# A helical minibinder against a Chloroflexota lysine--tRNA ligase

An arginine on one of the target's helices stands out at this site, with a cluster of the binder's acidic side chains gathered around it. The target is lysine--tRNA ligase from a Chloroflexota bacterium, possibly just one domain of it, and the binder is an 84-residue miniprotein.

Target sequence: MPAEAADLHADQRRFLARLADRVRSAAGAPDSGDDWQSLIFDIARAEDVPPRRAFEAIYLAFLGRPNGPRAGWLLASLDRGFVRERAWEASGWTAAGPPERLPVGG

Starting binder sequence: SEEDREKLEKILDKAEKIAEALYKRKDPESKKLANRFASFLQEYSDGEGASEESLEKAKAEERELLEEFRKVVKDDPEALALLN

The predicted pose of the binder on its target:
């Protein structure tokens, strides 16, 4: 997990987990930057996360800084599998690492 | 300055609410404008070095966006109320 992911708050990690969930495969992701922006708004609204905090979450997870280009266009420029895997990894829910399925049990 | 940062933050708060309201409308015109507001938010979200110059640029851009917002939601009193 990149060090900058430690700056993510719980609501931002929740947003990123939902982003990863909505992007389950390369074929399932939006095509255009505008469609990605719409997805960001959908998730932010559903998770009760202000849009600017959702944008910051994306920038921290993918660029390692709190700012960046238009978030939807950034995601549109990336491989969709990478977007899913990185968002899931950054969402970490905890410092335990990327949750791929159910957490490990005893 | 701190005063410029506070003024910019108020502008961004308003733009954020407008973008959310535009996005809730399903028509393509509203979505396009919501994305323009989102771009505005992204451009100024890290206003760490807010200045008189950046504030004036934000005000000019906000003015154009609000004019377009008024046209897009001219028949929507609830949305128009966000201009206040």
């Amino acid at each position: 997990m990149p060090a900058e992911a430690a700056d993510l708050h719980a609501d931002q990690r929740r947003f990123l987990a939902r982003l990863a969930d909505r992007v389950r495969s390369a074929a399932g992701a939006p095509d255009s930057g505008d469609d990605w922006q719409s997805l960001i708004f959908d998730i932010a609204r559903a998770e009760d996360v202000p849009p600017r905090r959702a944008f910051e979450a994306i920038y921290l997870a993918f660029l390692g800084r709190p700012n960046g280009p238009r978030a939807g266009w950034l995601l549109a420029s990336l491989d969709r599998g990478f977007v899913r895997e990185r968002a899931w990894e950054a969402s970490g829910w905890t410092a335990a690492g990327p949750p791929e399925r159910l957490p490990v049990g005893g | 300055s701190e005063e410029d940062r506070e003024k910019l933050e108020k502008i961004l708060d308003k733009a954020e609410k407008i973008a959310e309201a535009l996005y809730k409308r399903k028509d393509p015109e509203s979505k396009k404008l919501a994305n323009r507001f989102a771009s505005f938010l992204q451009e100024y979200s890290d206003g760490e070095g807010a200045s008189e110059e950046s504030l004036e640029k934000a005000k000019a851009e906000e003015r154009e966006l609000l004019e377009e917002f008024r046209k897009v939601v001219k028949d929507d009193p609830e949305a128009l109320a966000l201009l206040n």

Every structure and outcome here is a computational prediction, and none has been measured.

That arginine is the target's R52, which forms salt bridges with E9, D13 and E16 on the binder's first helix. Farther along that helix, A19 and Y23 lie against the target's F41. The binder's second helix reaches from the target's D34 across F41 and F55 to the loop carrying R70. Each step makes one replacement in the binder and compares it with the baseline, the best design so far.

## Step 1: Q42E

Q42E, in the second helix, is predicted to weaken binding. The binder's glutamine packs against the target's F55 and R70 and hydrogen bonds to Y59 and the backbone of A71. Glutamate keeps the shape but trades an amide that can donate hydrogen bonds for a charged acceptor. The variant cannot be placed reliably on the target, so the cause is uncertain, and Q42 stays.

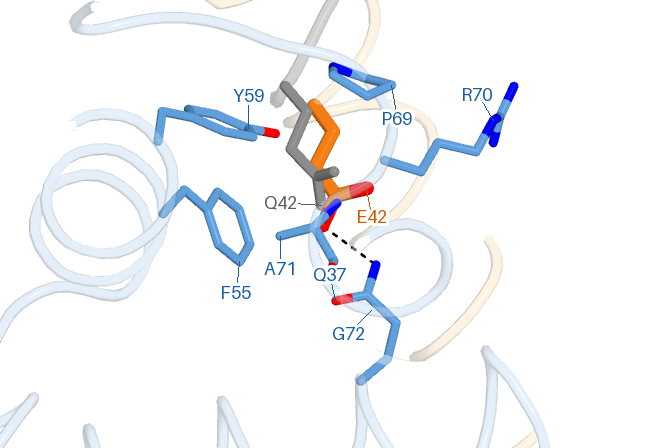
Q42E, with the old side chain in gray, the new one in orange and target residues, including F55, Y59, R70 and A71, in blue. Throughout, dashed lines are the polar contacts of just the one model drawn; the discussion ignores those that don't recur across predictions.

## Step 2: Q42M

With Q42M, predicted binding is also reduced. Methionine could in principle cover the target's F55, but it cannot reproduce the glutamine's hydrogen bonds to Y59 and A71. No dependable bound arrangement emerges, so the need for a polar tip here is only an inference.

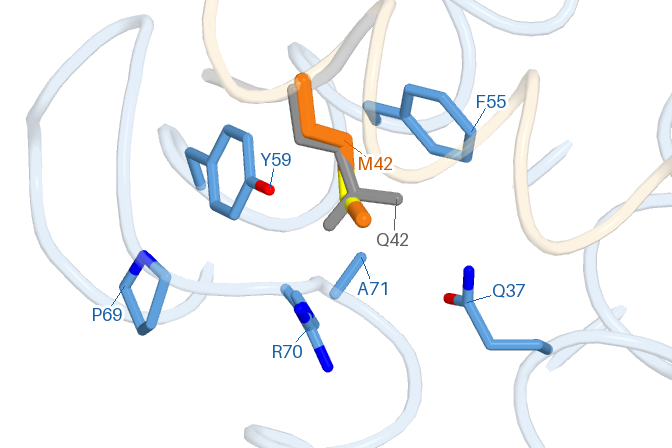
Q42M with the target's F55, Y59, R70 and A71.

## Step 3: L41R

L41R, also in the second helix, makes a far poorer predicted binder. The binder's leucine rests against the target's R52 and F55, a good use of a compact hydrocarbon side chain. The variant has no convincing pose, plausibly because arginine brings extra length and a positive charge up against R52.

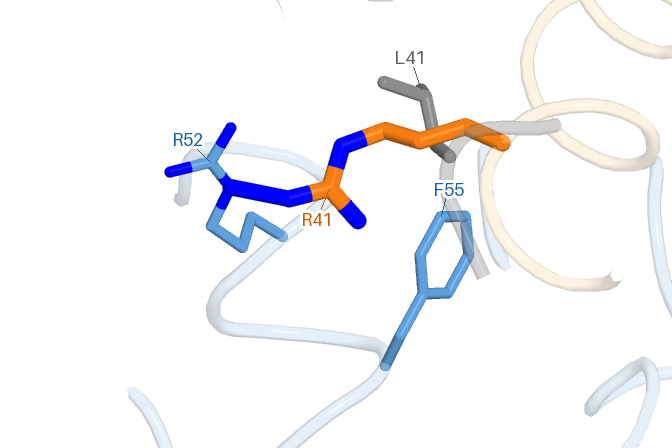
L41R beside the target's R52 and F55.

## Step 4: A19Q

A19Q, in the first helix, is expected to hurt badly. The binder's alanine packs on the target's F41, and a methyl group lets a helix sit very close to an aromatic ring. Glutamine is longer and polar and may simply not fit, though the model gives no trustworthy complex in which to check.

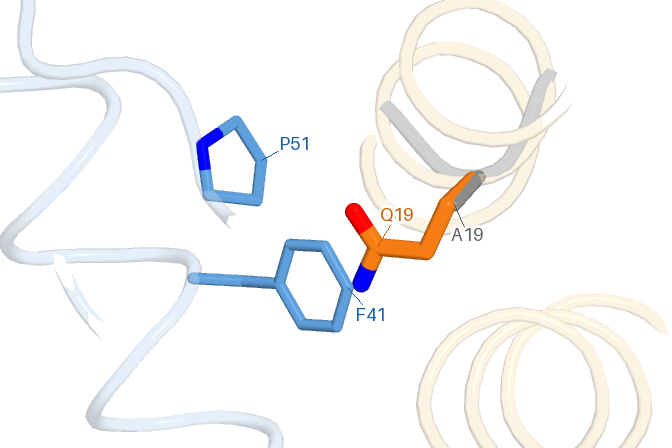
A19Q laid onto the earlier design's pose, with the target's F41 and P51.

## Step 5: N35E

N35E, in the second helix, is predicted to bind more weakly. The binder's asparagine hydrogen bonds to the target's D34, whereas glutamate would face that aspartate with another negative charge. Repulsion is a reasonable guess, but the variant's placement is too uncertain to show it.

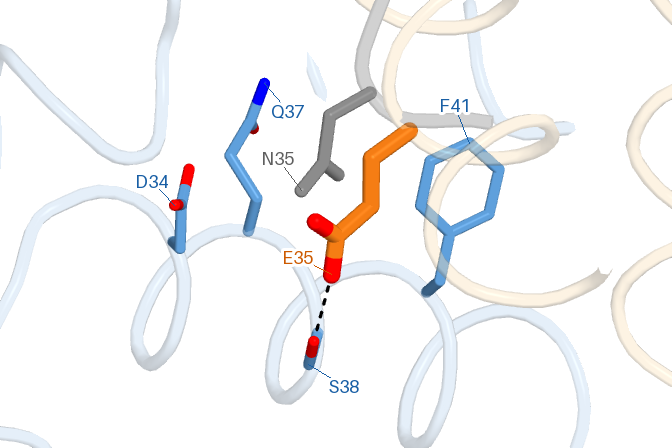
N35E with the target's D34, Q37, S38 and F41.

## Step 6: E16H

Predicted binding is sharply reduced by E16H. This first-helix glutamate packs on the target's P51 and R52, hydrogen bonds to the R52 backbone and forms a salt bridge with its side chain. Histidine has neither the charge nor the shape for that combination, which may be why no clear binding mode remains.

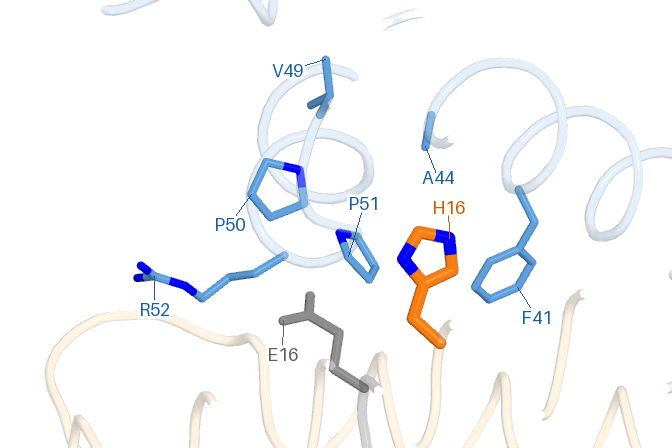
E16H near the target's P50, P51 and R52.

## Step 7: A34T

A34T leaves predicted binding essentially unchanged. The binder's alanine, in the second helix, only grazes the target's F41. Threonine packs against the ring, and the binder's A38 picks up contact with the target's Q37. The extra contact brings no evident benefit, so the baseline keeps its alanine.

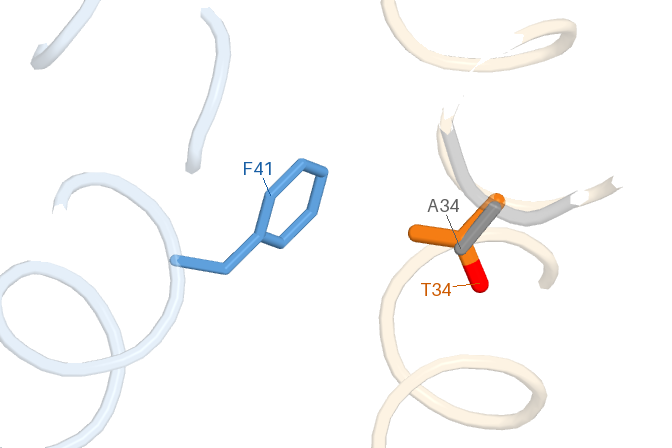
A34T next to the target's F41.

## Step 8: L41K

L41K is predicted to weaken binding greatly. Lysine offers some hydrocarbon in place of the leucine that packs on the target's R52 and F55, but it is unbranched and ends in a positive charge. As with arginine, the complex is poorly defined, and a cation beside R52 is a likely liability.

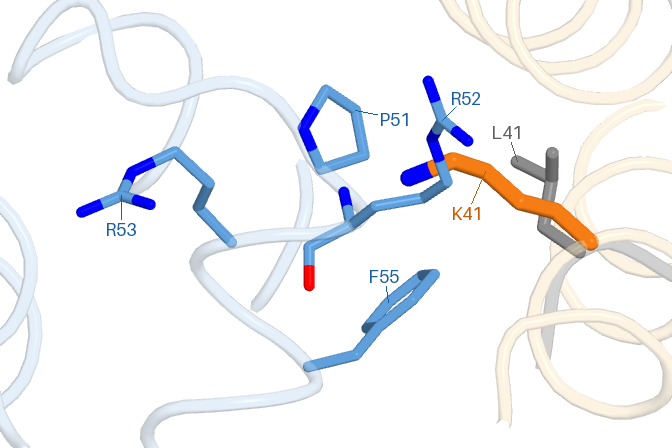
L41K laid onto the earlier design's pose, with the target's P51, R52, R53 and F55.

## Step 9: N35D

N35D is a poorer predicted binder. Aspartate is nearly the same size as the binder's asparagine, but cannot ordinarily donate a hydrogen bond to the target's D34. Again there is no reliable pose. With both acids faring poorly, charge looks a likelier problem than length.

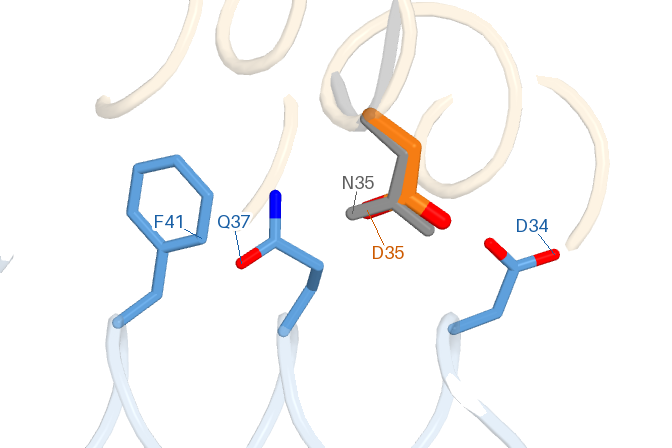
N35D laid onto the earlier design's pose, with the target's D34, Q37 and F41.

## Step 10: N35F

N35F is predicted to bind much more tightly. The hydrogen bond to the target's D34 is gone, and the new ring packs along the target helix against D34, Q37, S38 and F41. An exposed hydrogen bond competes with water and is often worth little, so covering this surface with an uncharged ring is probably the better bargain. N35F enters the baseline.

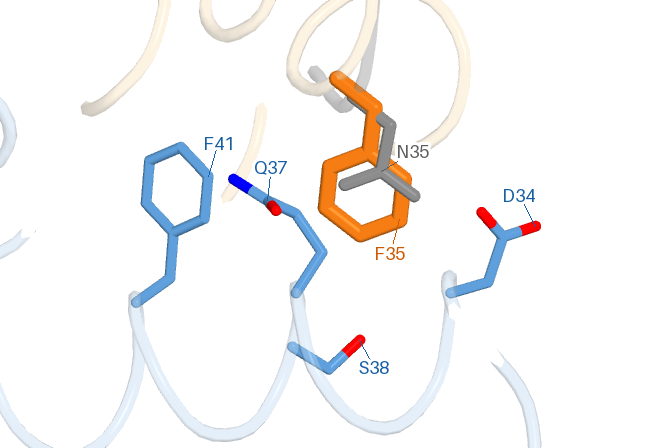
N35F with the target's D34, Q37, S38 and F41.

## Step 11: E16R

E16R is expected to hurt severely. It puts a positive charge where the binder's glutamate pairs with the target's R52 and accepts a hydrogen bond from its backbone. Even with the binder's F35 present, the variant finds no settled position. Together with the histidine result, this suggests that the carboxylate matters.

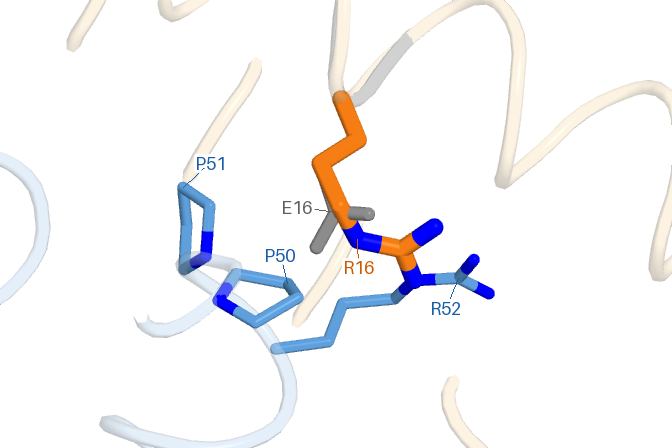
E16R laid onto the earlier design's pose, with the target's P50, P51 and R52.

## Step 12: L41H

With L41H, predicted binding is greatly reduced, and the model cannot dock the variant convincingly. Histidine is mostly neutral, so charge alone is unlikely to explain the losses at this binder position. All the substitutes are more polar than leucine and differently shaped, which points to a snug, nonpolar fit against the target's R52 and F55.

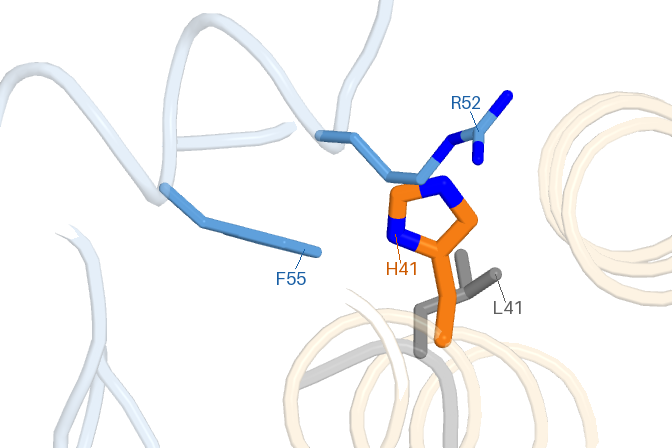
L41H laid onto the earlier design's pose, with the target's R52 and F55.

## Step 13: Q42E

Q42E, now made in the baseline carrying F35, is predicted to strengthen binding. Glutamate keeps the packing on the target's F55 and R70 and the hydrogen bond to the A71 backbone, while exchanging Y59 for Q37 as a hydrogen-bond partner. The binder's S39 stops packing on R70.

The same replacement was expected to hurt in step 1, and the two backgrounds differ only at binder position 35. Perhaps F35, which also touches the target's Q37, steadies the interface enough for glutamate to be useful. Q42E is carried forward.

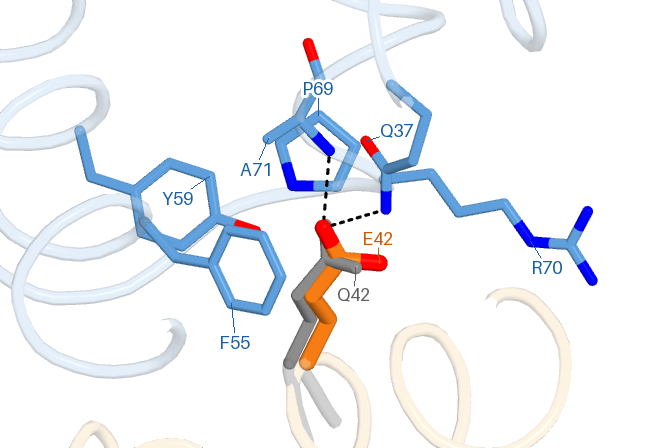
Q42E with the target's Q37, F55, Y59, R70 and A71.

## Step 14: S51T

Predicted binding is about the same with S51T. The position lies in a binder loop, and neither serine nor threonine makes lasting contact with the target. Elsewhere, the binder's K26 comes near the like-charged R45 of the target, at no apparent cost. The replacement is not kept.

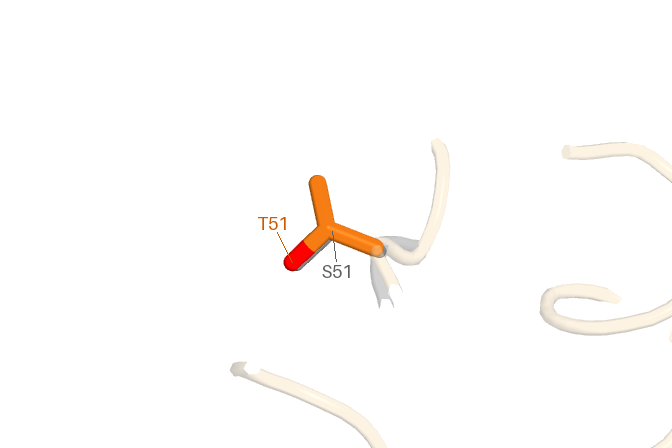
S51T, with no target residue close enough to be drawn.

## Step 15: S39G

S39G, in the second helix, makes no real difference to predicted binding. The binder's serine hydrogen bonds to the target's R70, which glycine only brushes. Meanwhile the binder's E42 gains a salt bridge with R70, possibly making up for the loss. The serine appears dispensable, but remains in the baseline.

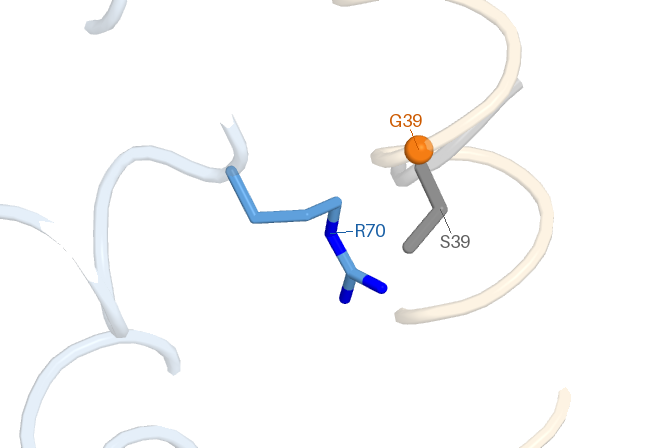
S39G beside the target's R70.

## Step 16: S45M

S45M, near the end of the second helix, is a better predicted binder. The serine touches only the target's loop residue N67, whereas methionine packs against R52, F55, E56 and Y59. Its long, flexible, nonpolar side chain seems well suited to a patch formed by aromatic rings and the hydrocarbon stems of charged residues. S45M joins the baseline.

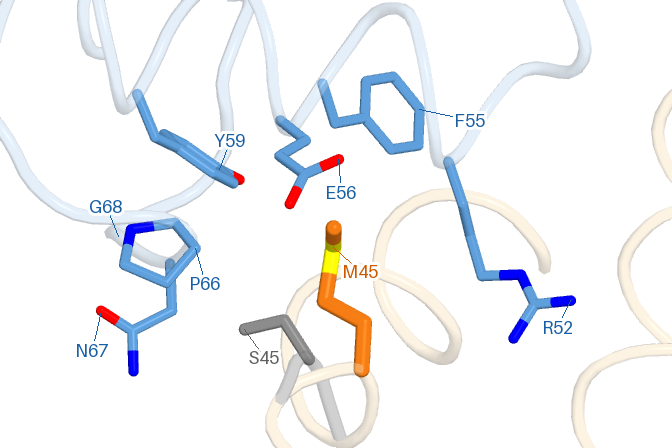
S45M with the target's R52, F55, E56, Y59 and N67.

## Step 17: F35N

F35N, which restores the starting residue, is predicted to bind far more weakly. Where the ring covers the target's D34, Q37, S38 and F41, asparagine packs only on Q37. The binder's Y23 also loses its hydrogen bond to the target's D42, and the binder's M45 leaves the target's Y59, although the binder's E42 gains a hydrogen bond to that tyrosine. These scattered changes suggest that F35 helps seat the whole interface, and it is retained.

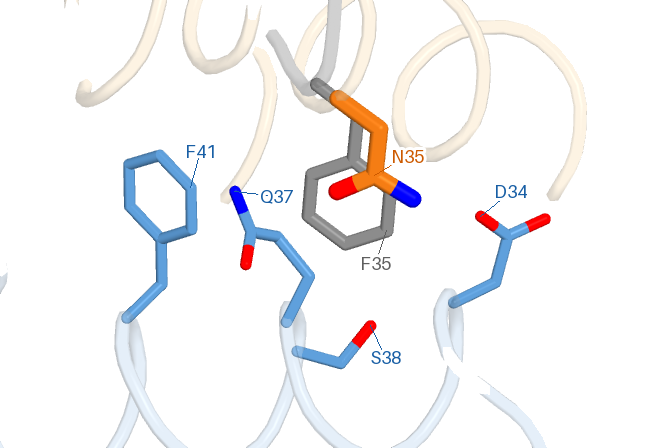
F35N with the target's D34, Q37, S38 and F41.

## Step 18: E42D

E42D is expected to hurt a great deal. The local contacts do not explain this, since aspartate keeps those with the target's Q37, F55, R70 and A71 and adds a hydrogen bond to Y59. On the first helix, however, the binder's Y23 loses its packing on the target's S38 and D42 and its hydrogen bond to the S38 backbone, and packs on R45 instead. The shorter side chain may reach its partners only by shifting the binder. E42 stays.

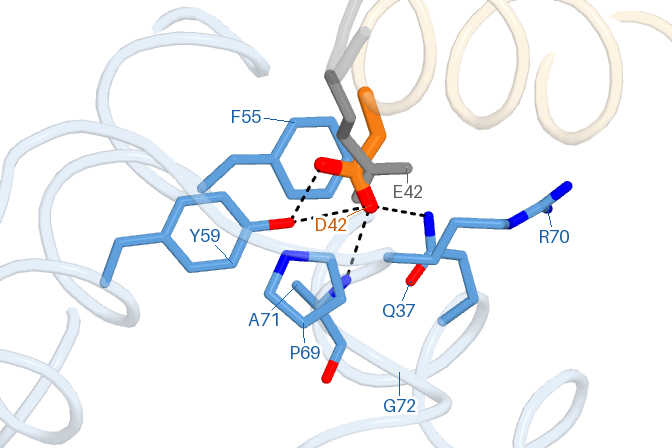
E42D with the target's Q37, F55, Y59, R70 and A71.

## Step 19: M45D

M45D is predicted to weaken binding. Aspartate packs on the target's R52 and forms a salt bridge with it, but gives up the methionine's contacts with F55, E56 and Y59. The binder's E42 also loses its hydrogen bond to the target's Q37. Another ion pair with R52 apparently cannot replace the broader nonpolar coverage, and M45 is kept.

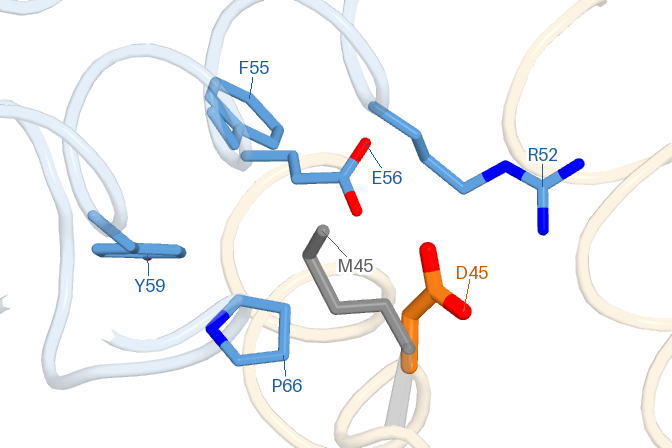
M45D with the target's R52, F55, E56 and Y59.

## The resulting design

The best design is N35F/Q42E/S45M, from step 16. It is predicted to bind much more tightly than the starting binder, with a confidently modelled interface.

Final binder sequence: SEEDREKLEKILDKAEKIAEALYKRKDPESKKLAFRFASFLEEYMDGEGASEESLEKAKAEERELLEEFRKVVKDDPEALALLN

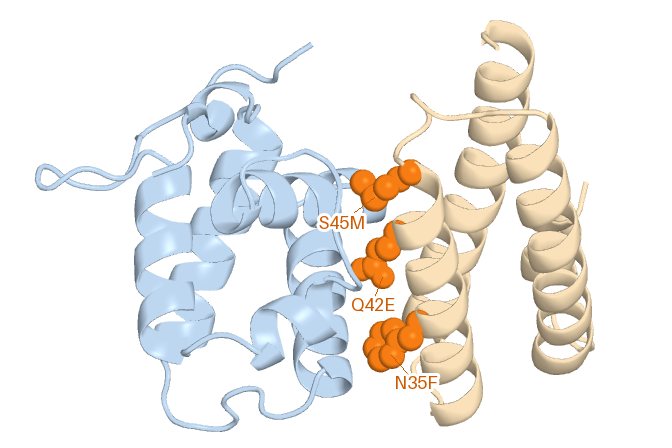
The whole final complex, with the target in pale blue, the binder in pale orange and the side chains that differ from the start as orange spheres.

## What this target wants from a binder

The predictions favor nonpolar coverage from the binder's second helix. That means an aromatic ring at position 35 against the target's D34, Q37, S38 and F41, leucine at 41 against R52 and F55, and a long nonpolar side chain such as methionine at 45, reaching F55 and Y59. Binder position 42 does best with a polar group of glutamine's length near the target's R70 and A71, and glutamate is preferred once F35 is present.

On the first helix, the predictions favor glutamate at 16, paired with the target's R52, and a small residue at 19 against the target's F41. The binder's E9, D13 and Y23 also sit in the modelled interface, but were never varied. The replacements tried at binder positions 34, 39 and 51 make little difference.

In the binder, the predictions argue against acids at 35, basic or polar residues at 41, histidine or arginine at 16, glutamine at 19, methionine at 42, and aspartate at either 42 or 45.